Client: The target is a DUF116 domain-containing protein from Methanobacteriales.

Target sequence: MMILSPLAETEKKETSINRIGKIEKITLFNNTKPNADIILEEIPKSLKGNIKILRSTKPAGAPATDKKIQEAAQSDLCILALGDCGSCTTWLILDALRLEKTGTPTITICSDKFSKFAKELATAHGAPKLRIVEIKHPIAGLEKQKVIKKTKQTIKDIKKHIR

Starting minibinder: QEKKLNKEEFEEEFEKFAEEFKKKGLSPRQERILKALAKAFKEGDEDEDDKDSDMTKDQLKELLKEVL

Computed backbone of the complex, before any changes:
Amino acid sequence: MMILSPLAETEKKETSINRIGKIEKITLFNNTKPNADIILEEIPKSLKGNIKILRSTKPAGAPATDKKIQEAAQSDLCILALGDCGSCTTWLILDALRLEKTGTPTITICSDKFSKFAKELATAHGAPKLRIVEIKHPIAGLEKQKVIKKTKQTIKDIKKHIR
Amino acid sequence: QEKKLNKEEFEEEFEKFAEEFKKKGLSPRQERILKALAKAFKEGDEDEDDKDSDMTKDQLKELLKEVL
């Protein structure tokens, strides 16, 4: 009898994507990419109720500090922006995975130029259901009203995850 | 205070670290990640709106260690 069921080279990672429940507090997690703040400020305007907003920033080229992860973990949902480059998208996905491990549900905003890459990273880390919402590239260099318009086009996708 | 990499330094350091990881042997998963990362960095370098040059050498090394 020959056994040819190789699990060699499989590195198992737990999938720990949290359900989004009732939202009373949101952290807007800004990696300081150009115009990320405009995206993050627009999203809560479309949500019902009195939602408390916490704002957090970090450099795009570094992981979130443990302190910022712990602060965002106080929220019912963390919305992260913006993945519009290779390095910044990588760190943002890793930050989102760290938050999900705390029990904090996340939604990560990536441009459509980098969303496939972001999904590949999440899948490779055992989290194929990590919530990644596309926004049409480019975002940097646009005037504010164009960024707002693109953000409004993503609102339906964001709301599909909320409820 | 660590120096942020410019575009040429970023490309050079990425290739050096990528070769170091390849010499250690990469799993099929890690090969897919490294290939995807190389493509993402190349596309970012071609567009002013998505540049990848805001990291120090140590931060890039840490990114590769964390993602692979």

Consultant: None of these binders has been made or tested, so all structures and binding effects are predictions.

Client: Is the I33A, D50E, D52S mutant affinity-enhancing, affinity-reducing or neutral?

Consultant: Affinity-reducing, by prediction. The binder gives up Asp50's salt bridge to target Lys113 and Asp52's hydrogen bonds to target Gly86 and Ser87. Its shortened residue 33 hardly reaches target Ala124. The starting design remains the incumbent.

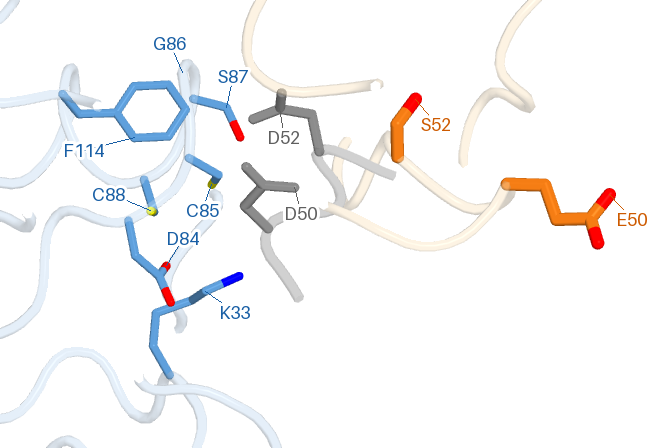
D52S and D50E near target Gly86, Ser87 and Phe114, with old side chains gray, new ones orange and target residues blue. Here and below, any dashes link polar atoms that lie close in one sampled model; the text follows the consensus of the predictions, so the two can differ.

Client: True or false: A40Q, D47N and E66K would favor binding.

Consultant: False; they are predicted to disfavor it. Binder Gln40 still lies against target Phe114 and Phe117, but neutral Asn47 loses the salt bridge to target Lys113, and Lys66 only grazes target Trp91, where glutamate packs.

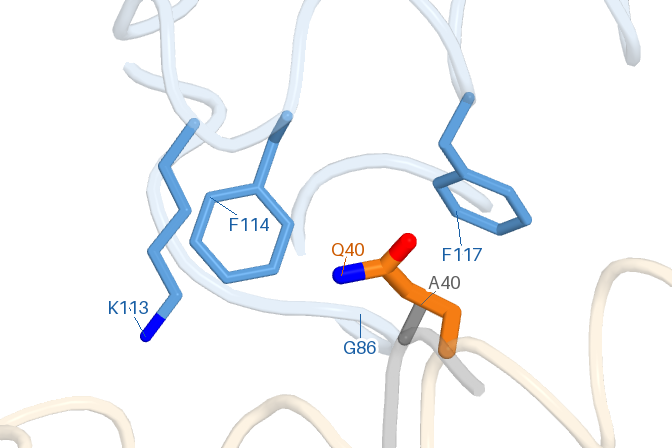
A40Q beside target Phe114 and Phe117.

Client: What happens to affinity with A36L, E43V and D50N?

Consultant: Predicted affinity rises, making this mutant the incumbent. Binder Leu36 reaches target Glu120 as well as Phe117. Val43 replaces a backbone hydrogen bond with packing against target Lys113 and Phe114, while Asn50 trades a salt bridge for hydrogen bonds to target Lys33 and Asp84. More nonpolar surface against the phenylalanines plausibly helps, though no mutation is isolated.

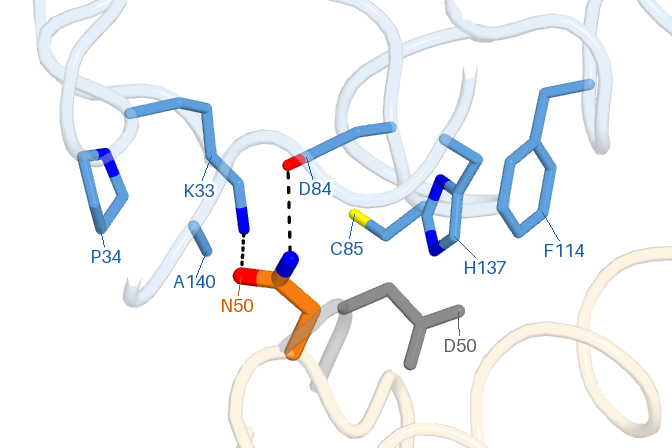
D50N near target Lys33, Asp84 and Phe114.

Client: How would you classify R29Q, F41L and L63K against that incumbent?

Consultant: As affinity-reducing in the model, with a different pose. Binder Leu63 rests on target Ser87, Thr90 and Trp91, whereas Lys63 ends up by target Pro63 and Arg98, where the positive charges probably repel.

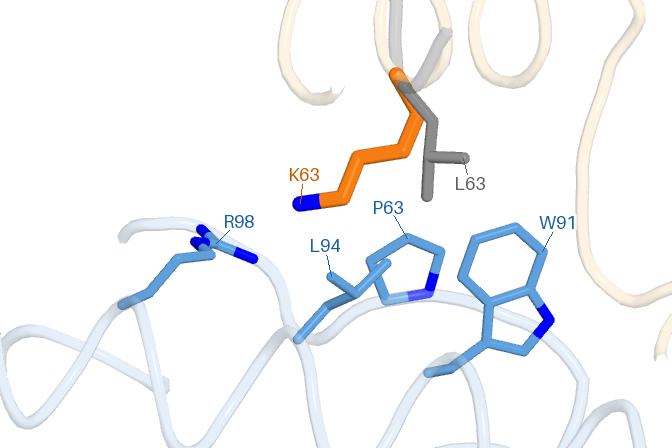
L63K near target Pro63, Trp91 and Arg98, with the old binder overlaid on the new pose.

Client: True or false: R32A, D52A and L63F would favor binding.

Consultant: False; predicted binding is much weaker. Binder Phe63 keeps leucine's partners, but Ala52 has no carboxylate to hydrogen-bond with target Gly86 and Ser87. Losing that loop anchor is a likely contributor.

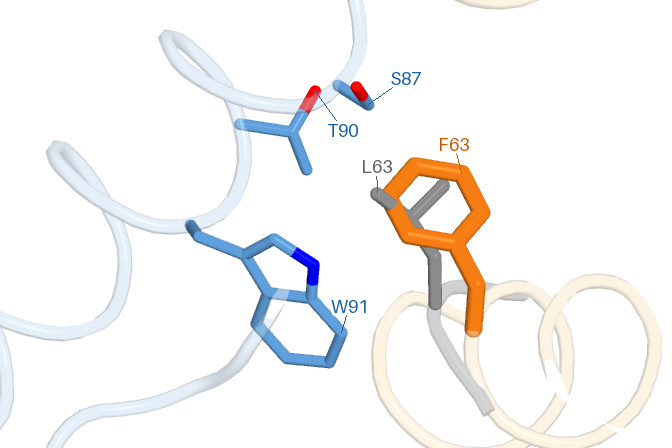
L63F against target Ser87, Thr90 and Trp91.

Client: What do L37Y, E62W and L63I do to affinity?

Consultant: Computed affinity falls sharply, and the binder sits differently. Its Tyr37 hydrogen-bonds to target His125 but leaves Phe117. In its third helix, Trp62 and Ile63 meet target Leu4, and position 63 loses target Ser87 and Thr90.

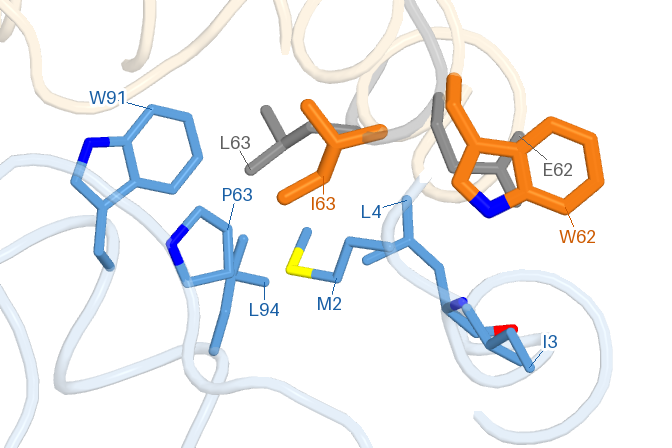
L63I and E62W near target Leu4 and Trp91, with the old binder overlaid on the new pose.

Client: Classify the A40W, D52Q, V67R mutant.

Consultant: It is predicted to be affinity-reducing. The pose shifts, and binder Gln52 loses aspartate's hydrogen bonds. Binder Val67 nestles among target Thr90, Leu94 and Leu121, a largely nonpolar patch, while Arg67 lands near the like charge of target Arg98.

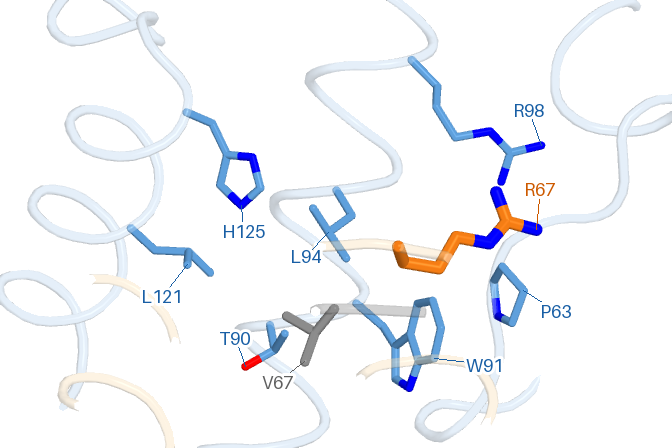
V67R near target Trp91, Leu94 and Arg98.

Client: True or false: R32A, L36V and A40M would favor binding.

Consultant: False; they are expected to weaken it. Binder Val36 and Met40 both add contact with target Leu121, yet Ile33 loses that partner, Leu37 leaves target Phe117, and Asp52 loses a hydrogen bond to target Ser87. The larger methionine may displace its neighbors.

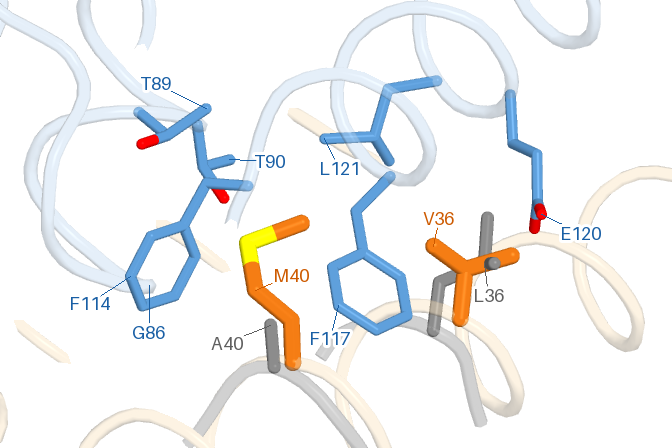
A40M and L36V near target Phe114, Phe117 and Leu121.

Client: What happens to affinity with L36V, L37H and L63H?

Consultant: It drops steeply in the prediction, and the pose shifts. Binder His37 hydrogen-bonds to target His125 but abandons Thr90 and Phe117, while His63 keeps only target Trp91. Polar rings seem poor substitutes for these leucines.

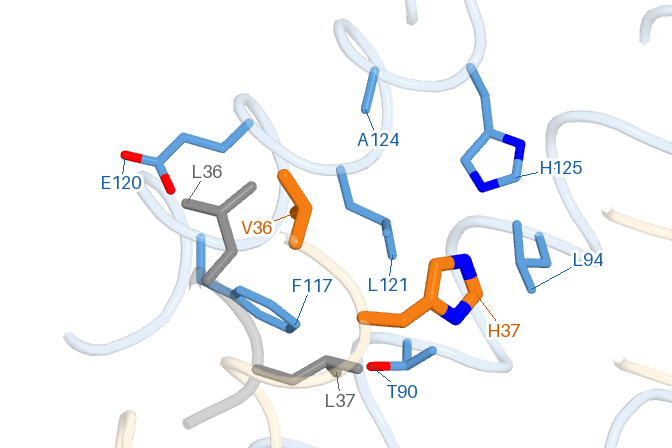
L36V and L37H near target Phe117, Leu121 and His125.

Client: Which class fits I33V, F41Y and V67F?

Consultant: Strongly affinity-reducing, as modelled. Binder Tyr41 gains a hydrogen bond to target Thr90, and Phe67 keeps valine's partners. However, the pose shifts and binder residue 33 moves from target Leu121 and Ala124 to His125. The added bulk may unseat the helices.

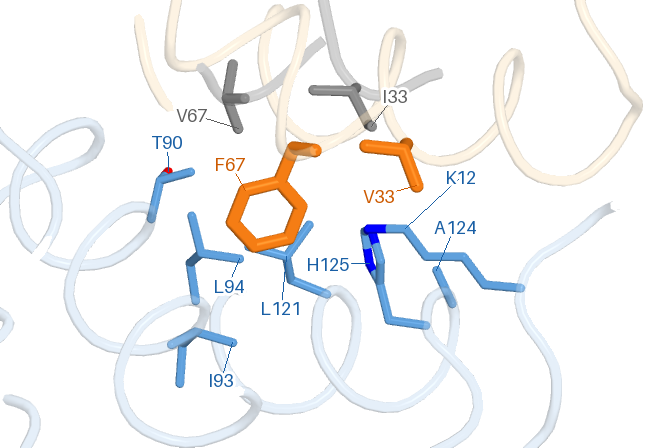
V67F and I33V near target Leu121, Ala124 and His125.

Client: True or false: K22R, F41V and E66G would favor binding.

Consultant: True, by prediction, and this mutant becomes the incumbent. The contacts do not explain why. Binder residue 22, in the first helix, has no lasting target contact either way. Val41 only brushes target Gly86 and Gly66 only skims target Trp91, where their predecessors pack.

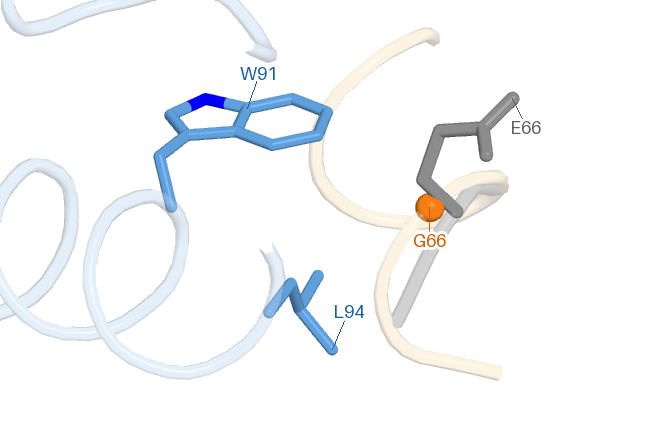
E66G beside target Trp91 and Leu94.

Client: How does affinity respond to F17V, L37V and D49S?

Consultant: Predicted affinity holds about steady, so the incumbent stays. Binder positions 17 and 49 make no stable target contact before or after, and Val37 rests on target Phe117, which leucine now only grazes.

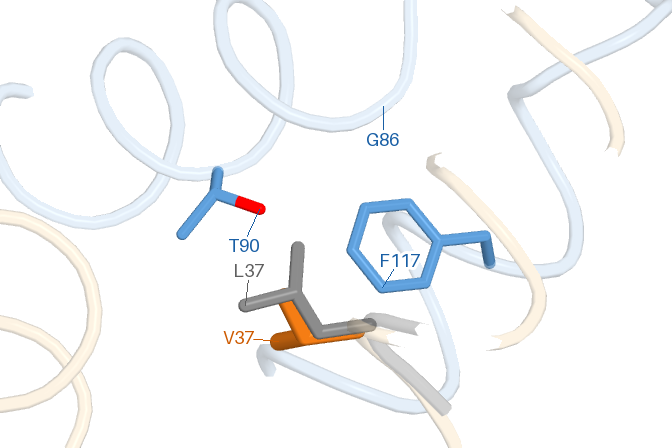
L37V near target Gly86, Thr90 and Phe117.

Client: Classify the R32K, L36I, V67L mutant.

Consultant: Strongly affinity-reducing in the prediction, although all three mutations are conservative. Binder Ile36 keeps leucine's partners, but Leu67 touches target Leu94 instead of Thr90 and Leu121, and loses the backbone hydrogen bond to target His125. The pose shifts, suggesting that shape matters as well as hydrophobicity.

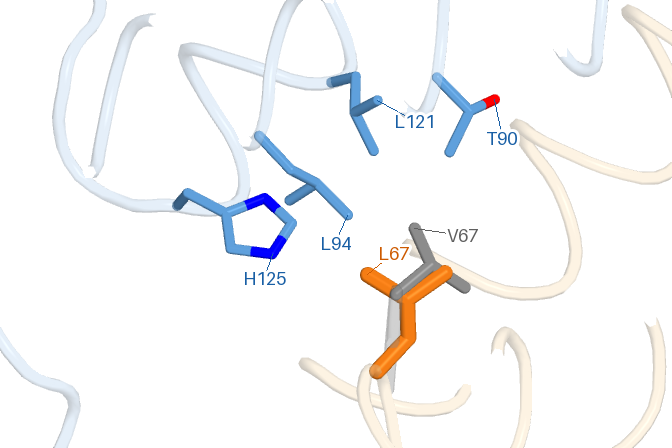
V67L among target Thr90, Leu94, Leu121 and His125.

Client: True or false: G44V, E46D and L63T would favor binding.

Consultant: False; modelled binding is far weaker, in another pose. The salt bridge from binder position 46 switches from target Lys113 to Lys33. The smaller, polar Thr63 leaves the target's Trp91 patch for its Pro63 and Arg98.

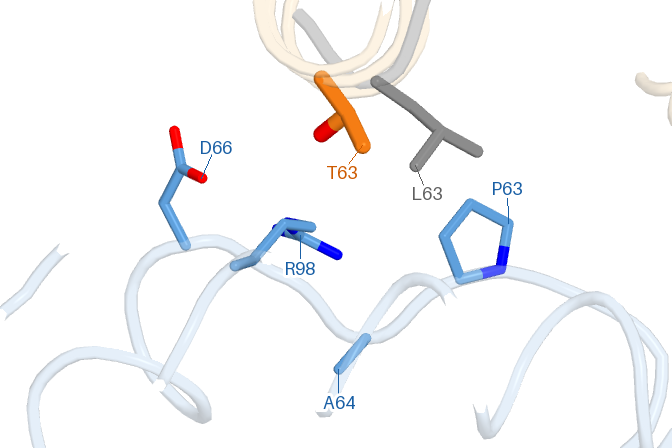
L63T near target Pro63 and Arg98, with the old binder overlaid on the new pose.

Client: What happens to affinity with I33Y, A40S and V67S?

Consultant: Computed affinity falls a long way. Binder Tyr33 adds a hydrogen bond to target His125, but Ser67 loses the backbone bond to that residue and the packing on target Thr90 and Leu121, and the pose shifts. Serine probably offers too little nonpolar surface.

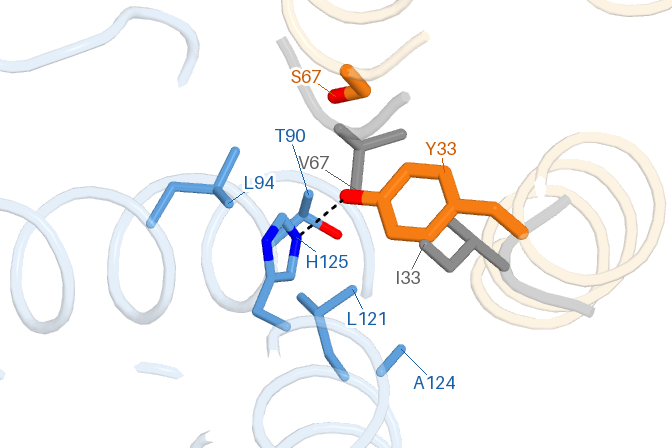
I33Y and V67S near target Thr90, Leu121 and His125.

Client: How would you classify R32M, I33T and D52W?

Consultant: As strongly affinity-reducing, by prediction. Binder Trp52 covers target Gly86 and Ser87 without aspartate's hydrogen bonds, and Thr33 swaps packing on target Leu121 and Ala124 for a hydrogen bond to His125. In the shifted pose, binder Val43 and Glu46 both lose target Lys113.

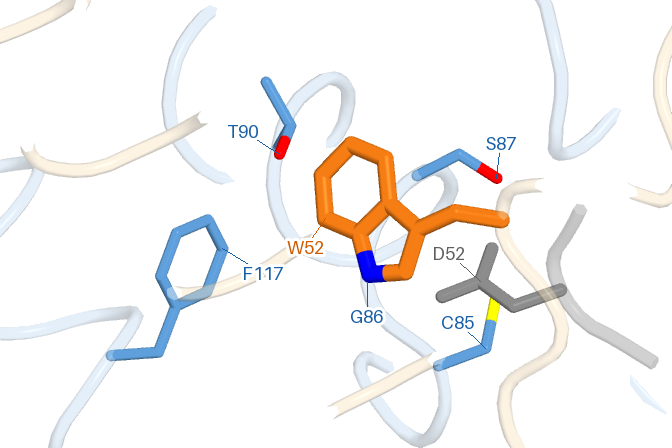
D52W beside target Gly86, Ser87 and Phe117.

Client: True or false: R32Y, L37V and V67A would favor binding.

Consultant: False; they are predicted to disfavor it. Binder Tyr32 and Val37 gain packing on target Ala124 and Phe117, respectively. Ala67 keeps the backbone hydrogen bond but no longer reaches target Thr90 and Leu121, suggesting that valine's side chain matters too.

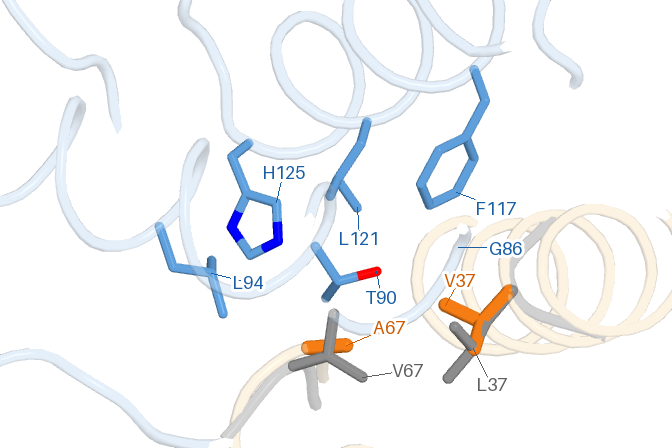
V67A and L37V near target Thr90, Phe117 and Leu121.

Client: Which design comes out best overall?

Consultant: The incumbent carrying A36L, E43V and D50N plus K22R, F41V and E66G. It is predicted to bind better than the start, with a confidently modelled interface.

Final sequence: QEKKLNKEEFEEEFEKFAEEFRKKGLSPRQERILKLLAKAVKVGDEDEDNKDSDMTKDQLKELLKGVL

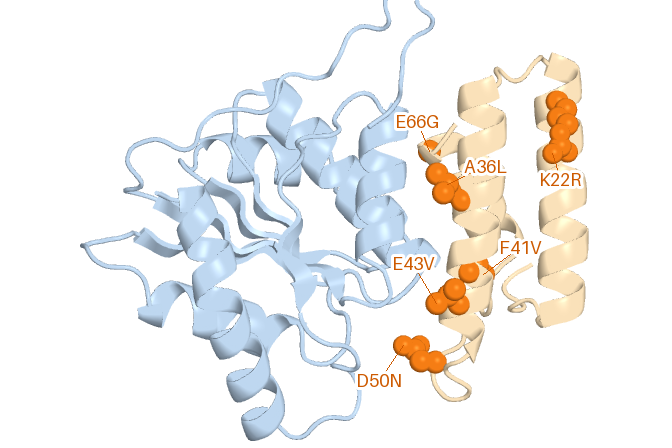
The final complex, with the target pale blue, the binder pale orange and side chains that differ from the start as orange spheres.

Client: What does this target want from a binder?

Consultant: The mutations come in groups, so each preference is an inference. The predictions favor a nonpolar face on the binder's second helix: Ile33 against target Leu121 and Ala124, Leu36 and a small Ala40 against target Phe117, and Val43 against target Lys113 and Phe114. At its ends, binder Arg29 hydrogen-bonds to the backbone of target Ala124, and binder Glu46 pairs with target Lys113.

They also favor the short carboxylate of binder Asp52, hydrogen-bonded to target Gly86 and Ser87. In the binder's third helix, Leu63 suits target Ser87, Thr90 and Trp91, while compact Val67 fits by target Thr90, Leu121 and His125.

Every mutant replacing binder Ile33, Ala40, Asp52, Leu63 or Val67 has weaker predicted binding, even with similar side chains, whereas positions 41 and 66 tolerate smaller residues. The predictions argue against positive charge at 63 or 67, bulk at 40, polar rings at 37, and trading nonpolar packing for a new hydrogen bond to target His125.